Interviewer: The target is a putative nickel-responsive regulator from Halobacteria, possibly just one domain: MSEDLDRMSVTLPPDLLGDLDGVVDAGDYDSRSEATRDALRAFVTEFNRQTDLAGALSGTVVVLYDHDDADVAAEMTSLQHEFADTIIAVHHVHLRSHLCLESIAVDGDGEDIEALLARLRPLKGVQQVKLTVVEVDSETDHHS
The starting design is a 77-residue minibinder: SIYDDILEMLNSSSDEEMEEVMREGQEYARKHGLLDPDMNYVAVRLFDKDDPDKVLHELVITANEFREALQQEARNR

Structure prediction before any mutation:
């Protein structure tokens, strides 16, 4: 643990507090805190395993969001400018009703891709953010 | 990495400490006007040792991602 860190906090939306109470009432967990720790550990462990952030990565970020929320549409322009060296292409798809899907092709350092995800997840209207990574072979088959 | 720091803190916390972590998270969000009915994410914040209000790192998880992790872990118990 970094020596600059003292403490952690966790903020949860009200709807998730209800979900936590549900698993406690079902007897799966003894408390909200036990359930919260377990869910966070599972997410971080899985993300850390699936995403090797060392080195260059190529992949696709998929964002499912409510298009009636202006925050996502306005922020995408800023994100494309800020992450211009990482974002290759953006495909906008209208699914149905008020839902949109952005397919963002990325190529760059894993740290830059992680920073992009960190900017997308908290945007109002965002419901899901998924990353699929294809590891770029840095070795060549050609011999001198 | 932030992920390793978060895991270490989660693994070393008691249930009572985790309750305080959650209570402090709700207080931080209330103080900064971040709680509203449309909130759709979980925020994990790591604070500076010397400045109790300075956030050094923030991990954001969508509510759906958290719910998926919770449901999977509950199923596995």
């Amino acid at each position: 643990m970094s020596e600059d860190l003292d403490r952690m906090s966790v903020t949860l939306p009200p709807d998730l507090l209800g979900d936590l109470d549900g698993v406690v009432d079902a007897g799966d967990y003894d408390s909200r805190s036990e359930a919260t720790r377990d869910a966070l550990r599972a997410f971080v462990t899985e993300f850390n395993r699936q995403t090797d952030l060392a080195g260059a990565l190529s992949g696709t970020v998929v964002v499912l969001y409510d298009h009636d929320d202006a925050d996502v549409a306005a922020e995408m322009t800023s994100l494309q400018h800020e992450f211009a060296d990482t974002i290759i292409a953006v495909h906008h798809v209208h699914l149905r009703s008020h839902l949109c899907l952005e397919s963002i092709a990325v190529d760059g350092d894993g740290e830059d891709i992680e920073a992009l995800l960190a900017r997308l997840r908290p945007l109002k209207g965002v419901q899901q953010v998924k990353l699929t990574v294809v590891e770029v072979d840095s070795e060549t088959d050609h011999h001198s | 990495s932030i992920y390793d720091d978060i895991l270490e803190m989660l693994n070393s916390s008691s249930d009572e400490e985790m309750e305080e972590v959650m209570r402090e998270g709700q207080e931080y969000a209330r103080k900064h006007g971040l709680l509203d009915p449309d909130m759709n994410y979980v925020a994990v914040r790591l604070f500076d040792k010397d400045d109790p209000d300075k956030v050094l790192h923030e991990l954001v998880i969508t509510a759906n991602e958290f719910r998926e992790a919770l449901q999977q872990e509950a199923r596995n118990r």
How does it sit?

Designer: Its first strand pairs with the target's strand around Arg7 to Thr11, while its helices lie against the target's helices and N-terminus. All structures and outcomes here are computed, and none has been measured.

Interviewer: After Y3F+L7M+L10E, does the binder attach better?

Designer: No, it is predicted to attach about as before. Binder Phe3 lacks the hydroxyl that hydrogen-bonded to target Glu114, and Met7 keeps leucine's contacts. Glu10 gives up packing on target Met8 and Leu40 but forms hydrogen bonds with Arg37 and Arg41, perhaps compensating.

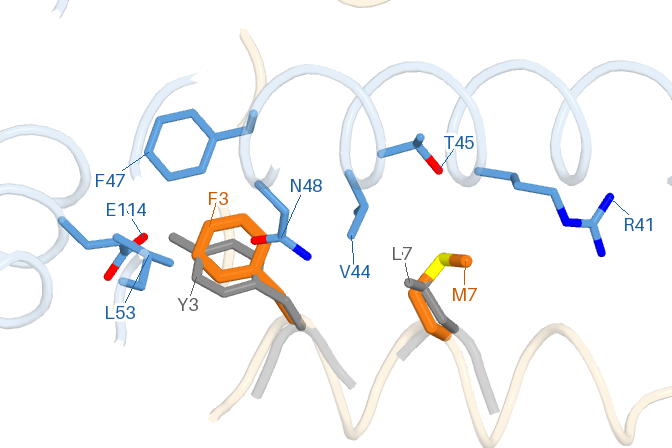
Y3F and L7M near target Arg41, Val44 and Glu114, with old side chains gray, new ones orange and target residues blue. Dashes in these pictures mark polar contacts in a single prediction; only those that persist from model to model count as bonds in the text.

Interviewer: What happens to binding with V21R?

Designer: Predicted binding stays put. The arginine, in the binder's second helix, keeps valine's backbone hydrogen bond to target Val10 and its packing on Met8, but loses packing on Ser9 and Val10.

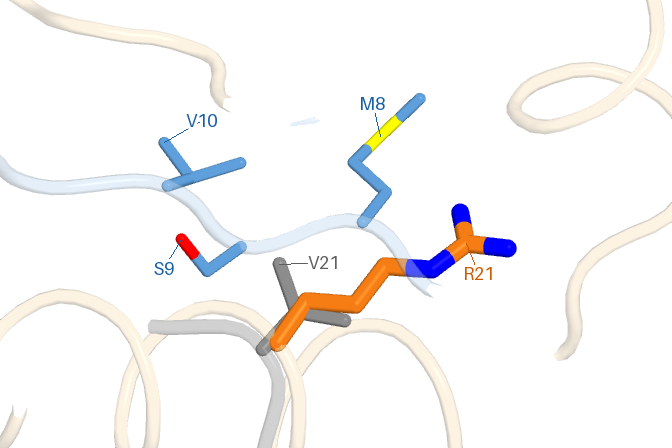
V21R beside target Met8, Ser9 and Val10.

Interviewer: Does D48S weaken or strengthen the association?

Designer: Neither, in the model. Both side chains, on the binder's first strand, only graze target Asp4 and Asp6.

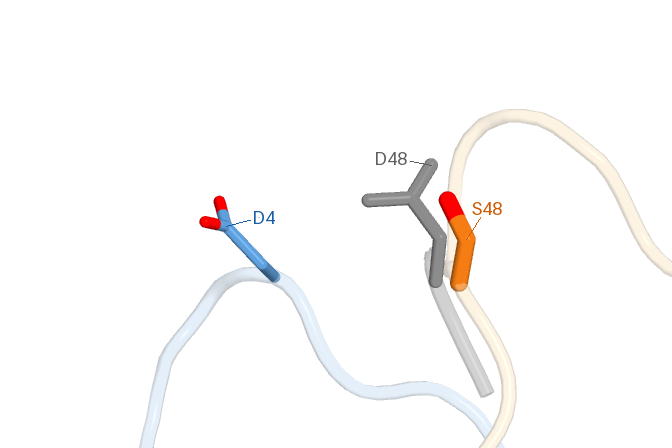
D48S beside target Asp4.

Interviewer: True or false: L7E+N11G+I61E and the current lead, still the starting design, bind about equally?

Designer: False; the mutant is predicted to bind far worse, with no reliable placement. In the lead, binder Leu7 rests on target Arg41 and Val44, Asn11 hydrogen-bonds to Arg41, and Ile61 meets Phe43. Charges against greasy surfaces and a helix-loosening glycine could each contribute.

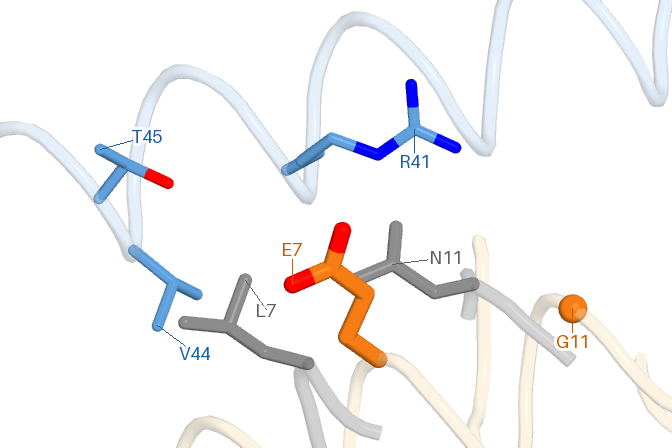
L7E and N11G, overlaid on the earlier pose, near target Arg41 and Val44.

Interviewer: Does L7F+M9L+R67W make the binder less effective?

Designer: No, it is modelled as equally effective. Binder Phe7 keeps leucine's partners, and Leu9 still meets target Met8. Trp67 trades a salt bridge with target Asp19 for packing that extends to Val23.

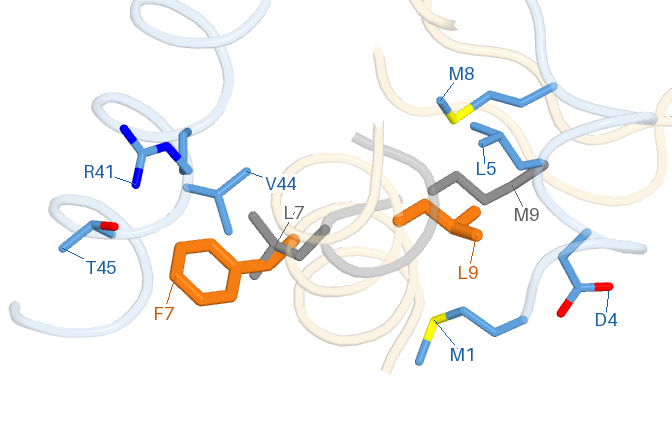
M9L and L7F near target Leu5, Met8, Arg41 and Val44.

Interviewer: Does D5E+E8Q+E68D improve attachment?

Designer: No, the prediction is about the same. Binder Glu5 and Gln8 stay against the target's N-terminus. The shorter Asp68 loses the salt bridge to target Lys130, which seems dispensable here.

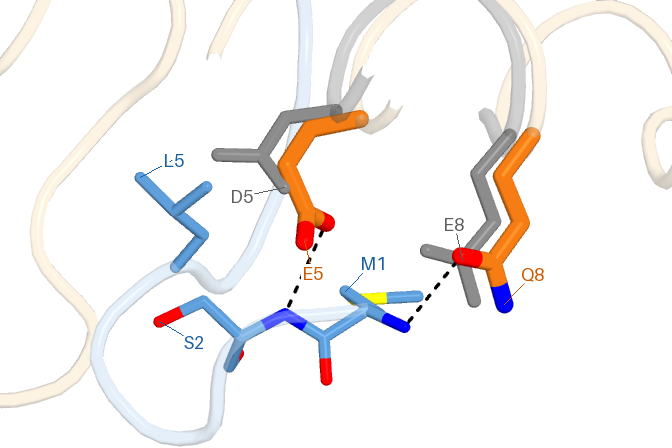
D5E and E8Q beside target Met1, Ser2 and Leu5.

Interviewer: How does binding respond to D15R+E19K+R45Y?

Designer: Computed binding holds steady. Reversing the charge at binder position 15 switches its salt bridge from target Arg37 to Asp30, and position 19 remains peripheral. Tyr45 loses a hydrogen bond to target Thr11 but keeps the backbone pairing with Ser9.

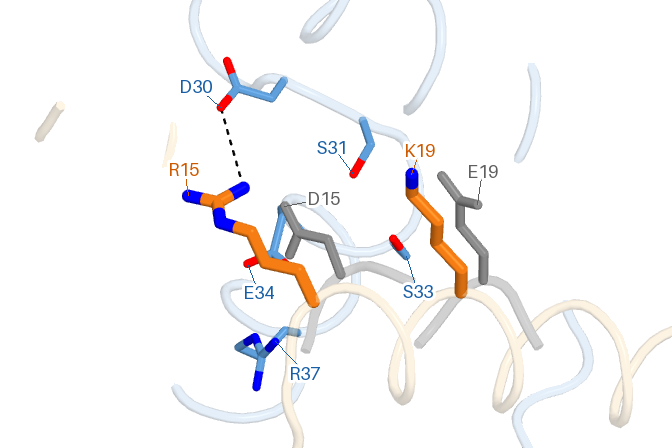
D15R and E19K near target Asp30, Ser33 and Arg37.

Interviewer: Does I2V loosen or tighten the association?

Designer: Neither is predicted. Isoleucine at the binder's tip only brushes target Glu114, so little is lost when the smaller valine makes no lasting contact.

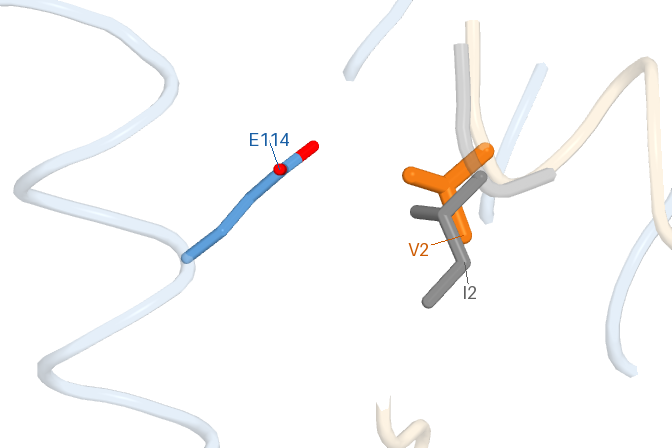
I2V near target Glu114.

Interviewer: Suppose I claim M9F binds about as well as the current lead.

Designer: True, by prediction. Methionine in the binder's first helix touches target Met1, Arg7 and Met8. The stiffer phenylalanine keeps only Met8, which apparently suffices.

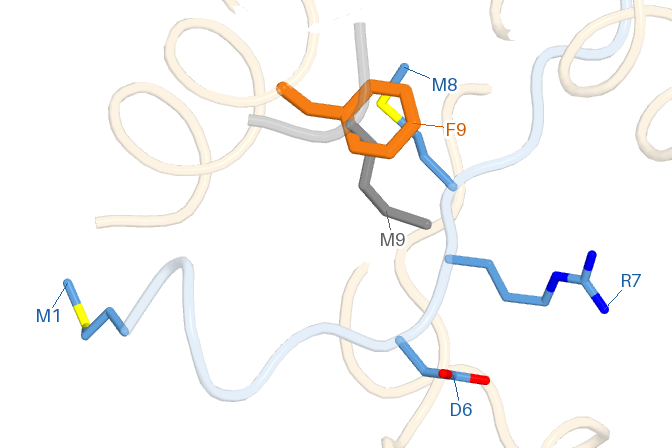
M9F near target Met1, Arg7 and Met8.

Interviewer: Does Q26E leave the binder less effective?

Designer: No, equally effective in the model, so the starting design still leads. Glutamine in the binder's second helix hydrogen-bonds to the backbone of target Leu12. Glutamate loses that bond and just skims Val10 and Thr11.

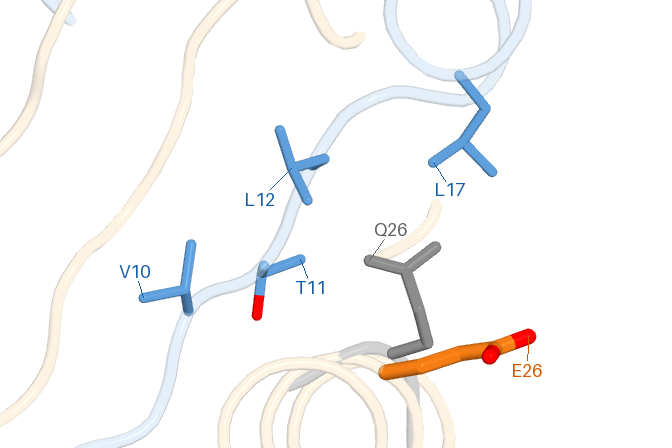
Q26E near target Val10, Thr11 and Leu12.

Interviewer: With D48S+V60T+A69G, does it attach better?

Designer: Yes, it is predicted to, and this becomes the current lead. On the binder's second strand, valine's packing on target Arg121 and Pro122 gives way to a backbone hydrogen bond between Thr60 and Arg121. Gly69 gives up most contact with target Ala39, while binder Leu70 gains Tyr29. D48S alone was neutral, but no single mutation can be credited.

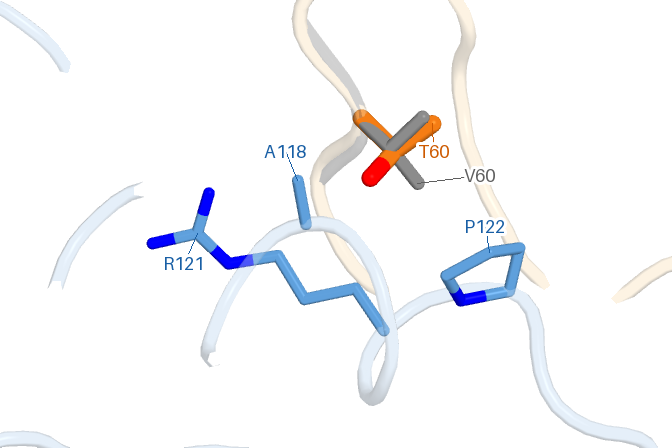
V60T beside target Arg121 and Pro122.

Interviewer: What does N11D+F66D+R67Y do to binding?

Designer: Predicted binding drops sharply, and the pose shifts. Phe66, in the binder's third helix, nestles among target Leu12, Leu16, Leu20, Thr36, Ala39 and Leu40; aspartate abandons that largely hydrophobic pocket. Binder Tyr67 loses the salt bridge to target Asp19, while Asp11 gains one to Arg41. Since R67W was tolerated in another combination, I suspect F66D, though it isn't isolated.

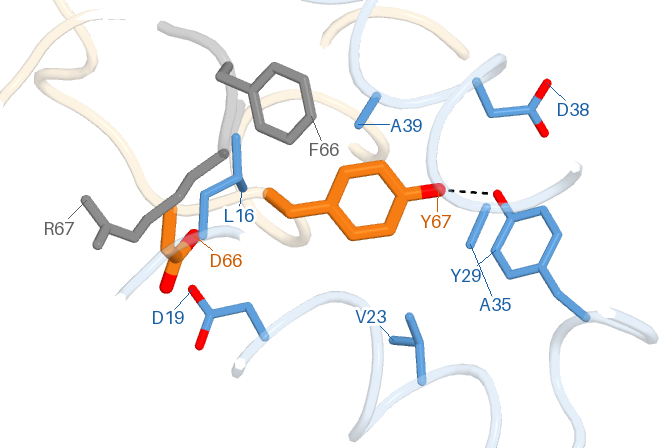
F66D and R67Y near target Leu16, Asp19 and Ala39, with the old binder overlaid on the new pose.

Interviewer: On the current lead, does Q26E weaken or strengthen the association?

Designer: It strengthens it in the prediction and is carried forward. The hydrogen bond to target Leu12 again disappears, and binder Ala29 loses contact with target Thr11. Those losses don't explain a gain from a previously neutral mutation.

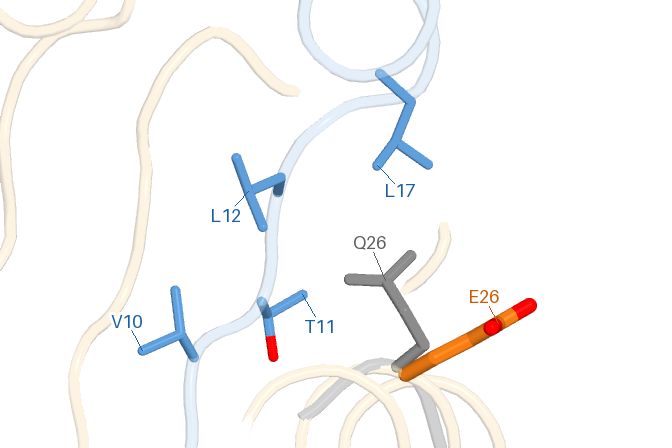
Q26E near target Val10, Thr11, Leu12 and Leu17.

Interviewer: True or false: V21R+A43Q+H57K binds about as well as the current lead?

Designer: False; it is predicted to bind better and takes the lead. Binder Arg21 and Gln43 preserve backbone bonds to target Val10 and Thr11, and Lys57 rests on target Leu5, which histidine hardly reached. Binder Ile6 gains target Met8, and Met18 gains Val10 and Thr36. Those last gains also came with the neutral V21R alone, so they can't be the whole explanation.

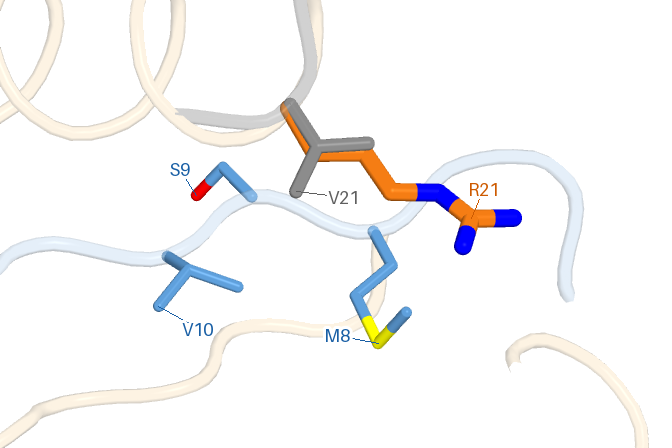
V21R against target Met8, Ser9 and Val10.

Interviewer: Does Y41N+I61T+R77Q make it less effective?

Designer: Yes, less effective by prediction. Binder Asn41 loses the aromatic packing on target Pro122, though Thr61 still meets Phe43. At the binder's end, Gln77 replaces salt bridges to target Glu34 and Asp38 with a hydrogen bond to Asp38, and leaves Tyr29. Any of the three may contribute.

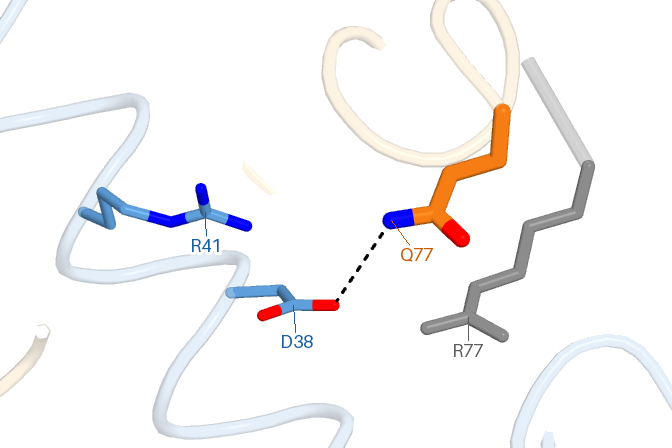
R77Q near target Asp38 and Arg41, with the old binder overlaid on the new pose.

Interviewer: Does it attach better after E65L?

Designer: No, it is predicted to attach far less well, with no dependable pose. Glu65, in the binder's third helix, lies against target Phe43. Leucine might seem a natural partner for that ring, and the contacts don't explain the drop.

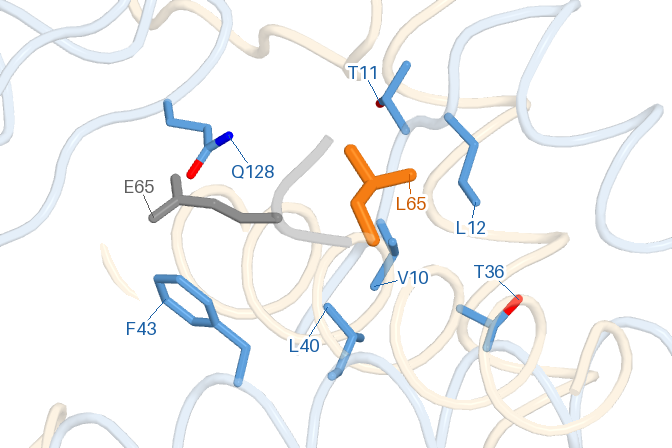
E65L, overlaid on the earlier pose, near target Leu40, Phe43 and Gln128.

Interviewer: What happens to binding with V44F+N64E+E65L?

Designer: Predicted binding falls steeply. Binder position 44 moves its packing from target Met8 to Val10 and Leu40, and Glu64 loses asparagine's contact with Gln128. Leu65 does touch target Phe43, so that contact is evidently not enough. E65L was damaging alone and may account for the loss.

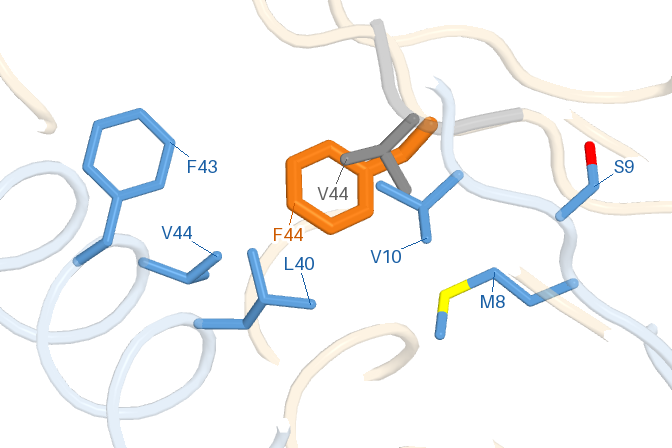
V44F near target Met8, Val10 and Leu40, with the old binder overlaid on the new pose.

Interviewer: Which design is best overall?

Designer: The one carrying V21R+Q26E+A43Q+D48S+H57K+V60T+A69G, predicted to bind far better than the start, with a confidently modelled interface: SIYDDILEMLNSSSDEEMEERMREGEEYARKHGLLDPDMNYVQVRLFSKDDPDKVLKELTITANEFREGLQQEARNR

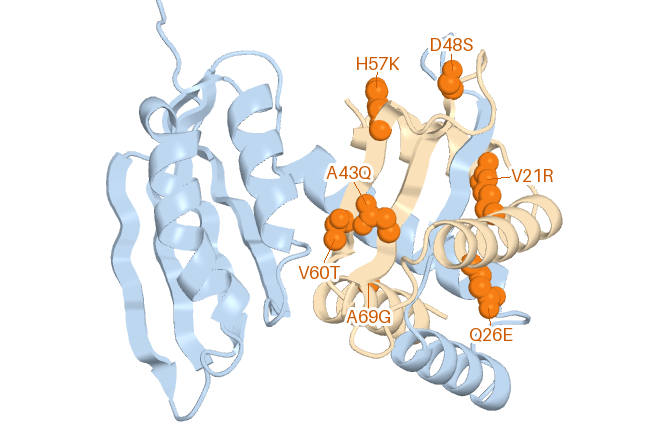
The final complex, with the target pale blue, the binder pale orange and side chains that differ from the start as orange spheres.

Interviewer: What does this target want from a binder?

Designer: The predictions favor backbone pairing between binder positions 43 to 47 and the target's strand, where side chains 43 and 45 can vary. Around that, they favor hydrophobic packing: binder Phe66 in the pocket between target helices, Leu70 nearby, Met18 and Met22 around target Thr36, and a nonpolar residue at binder position 7.

They favor keeping binder Glu65 and, less certainly, Tyr41 on target Pro122 and Arg77 beside target Glu34 and Asp38. Salt bridges from binder positions 15, 67 and 68 look adjustable. Avoid leucine at 65, and be wary of acidic residues at 7, 61 and 66, although those appear only in combinations.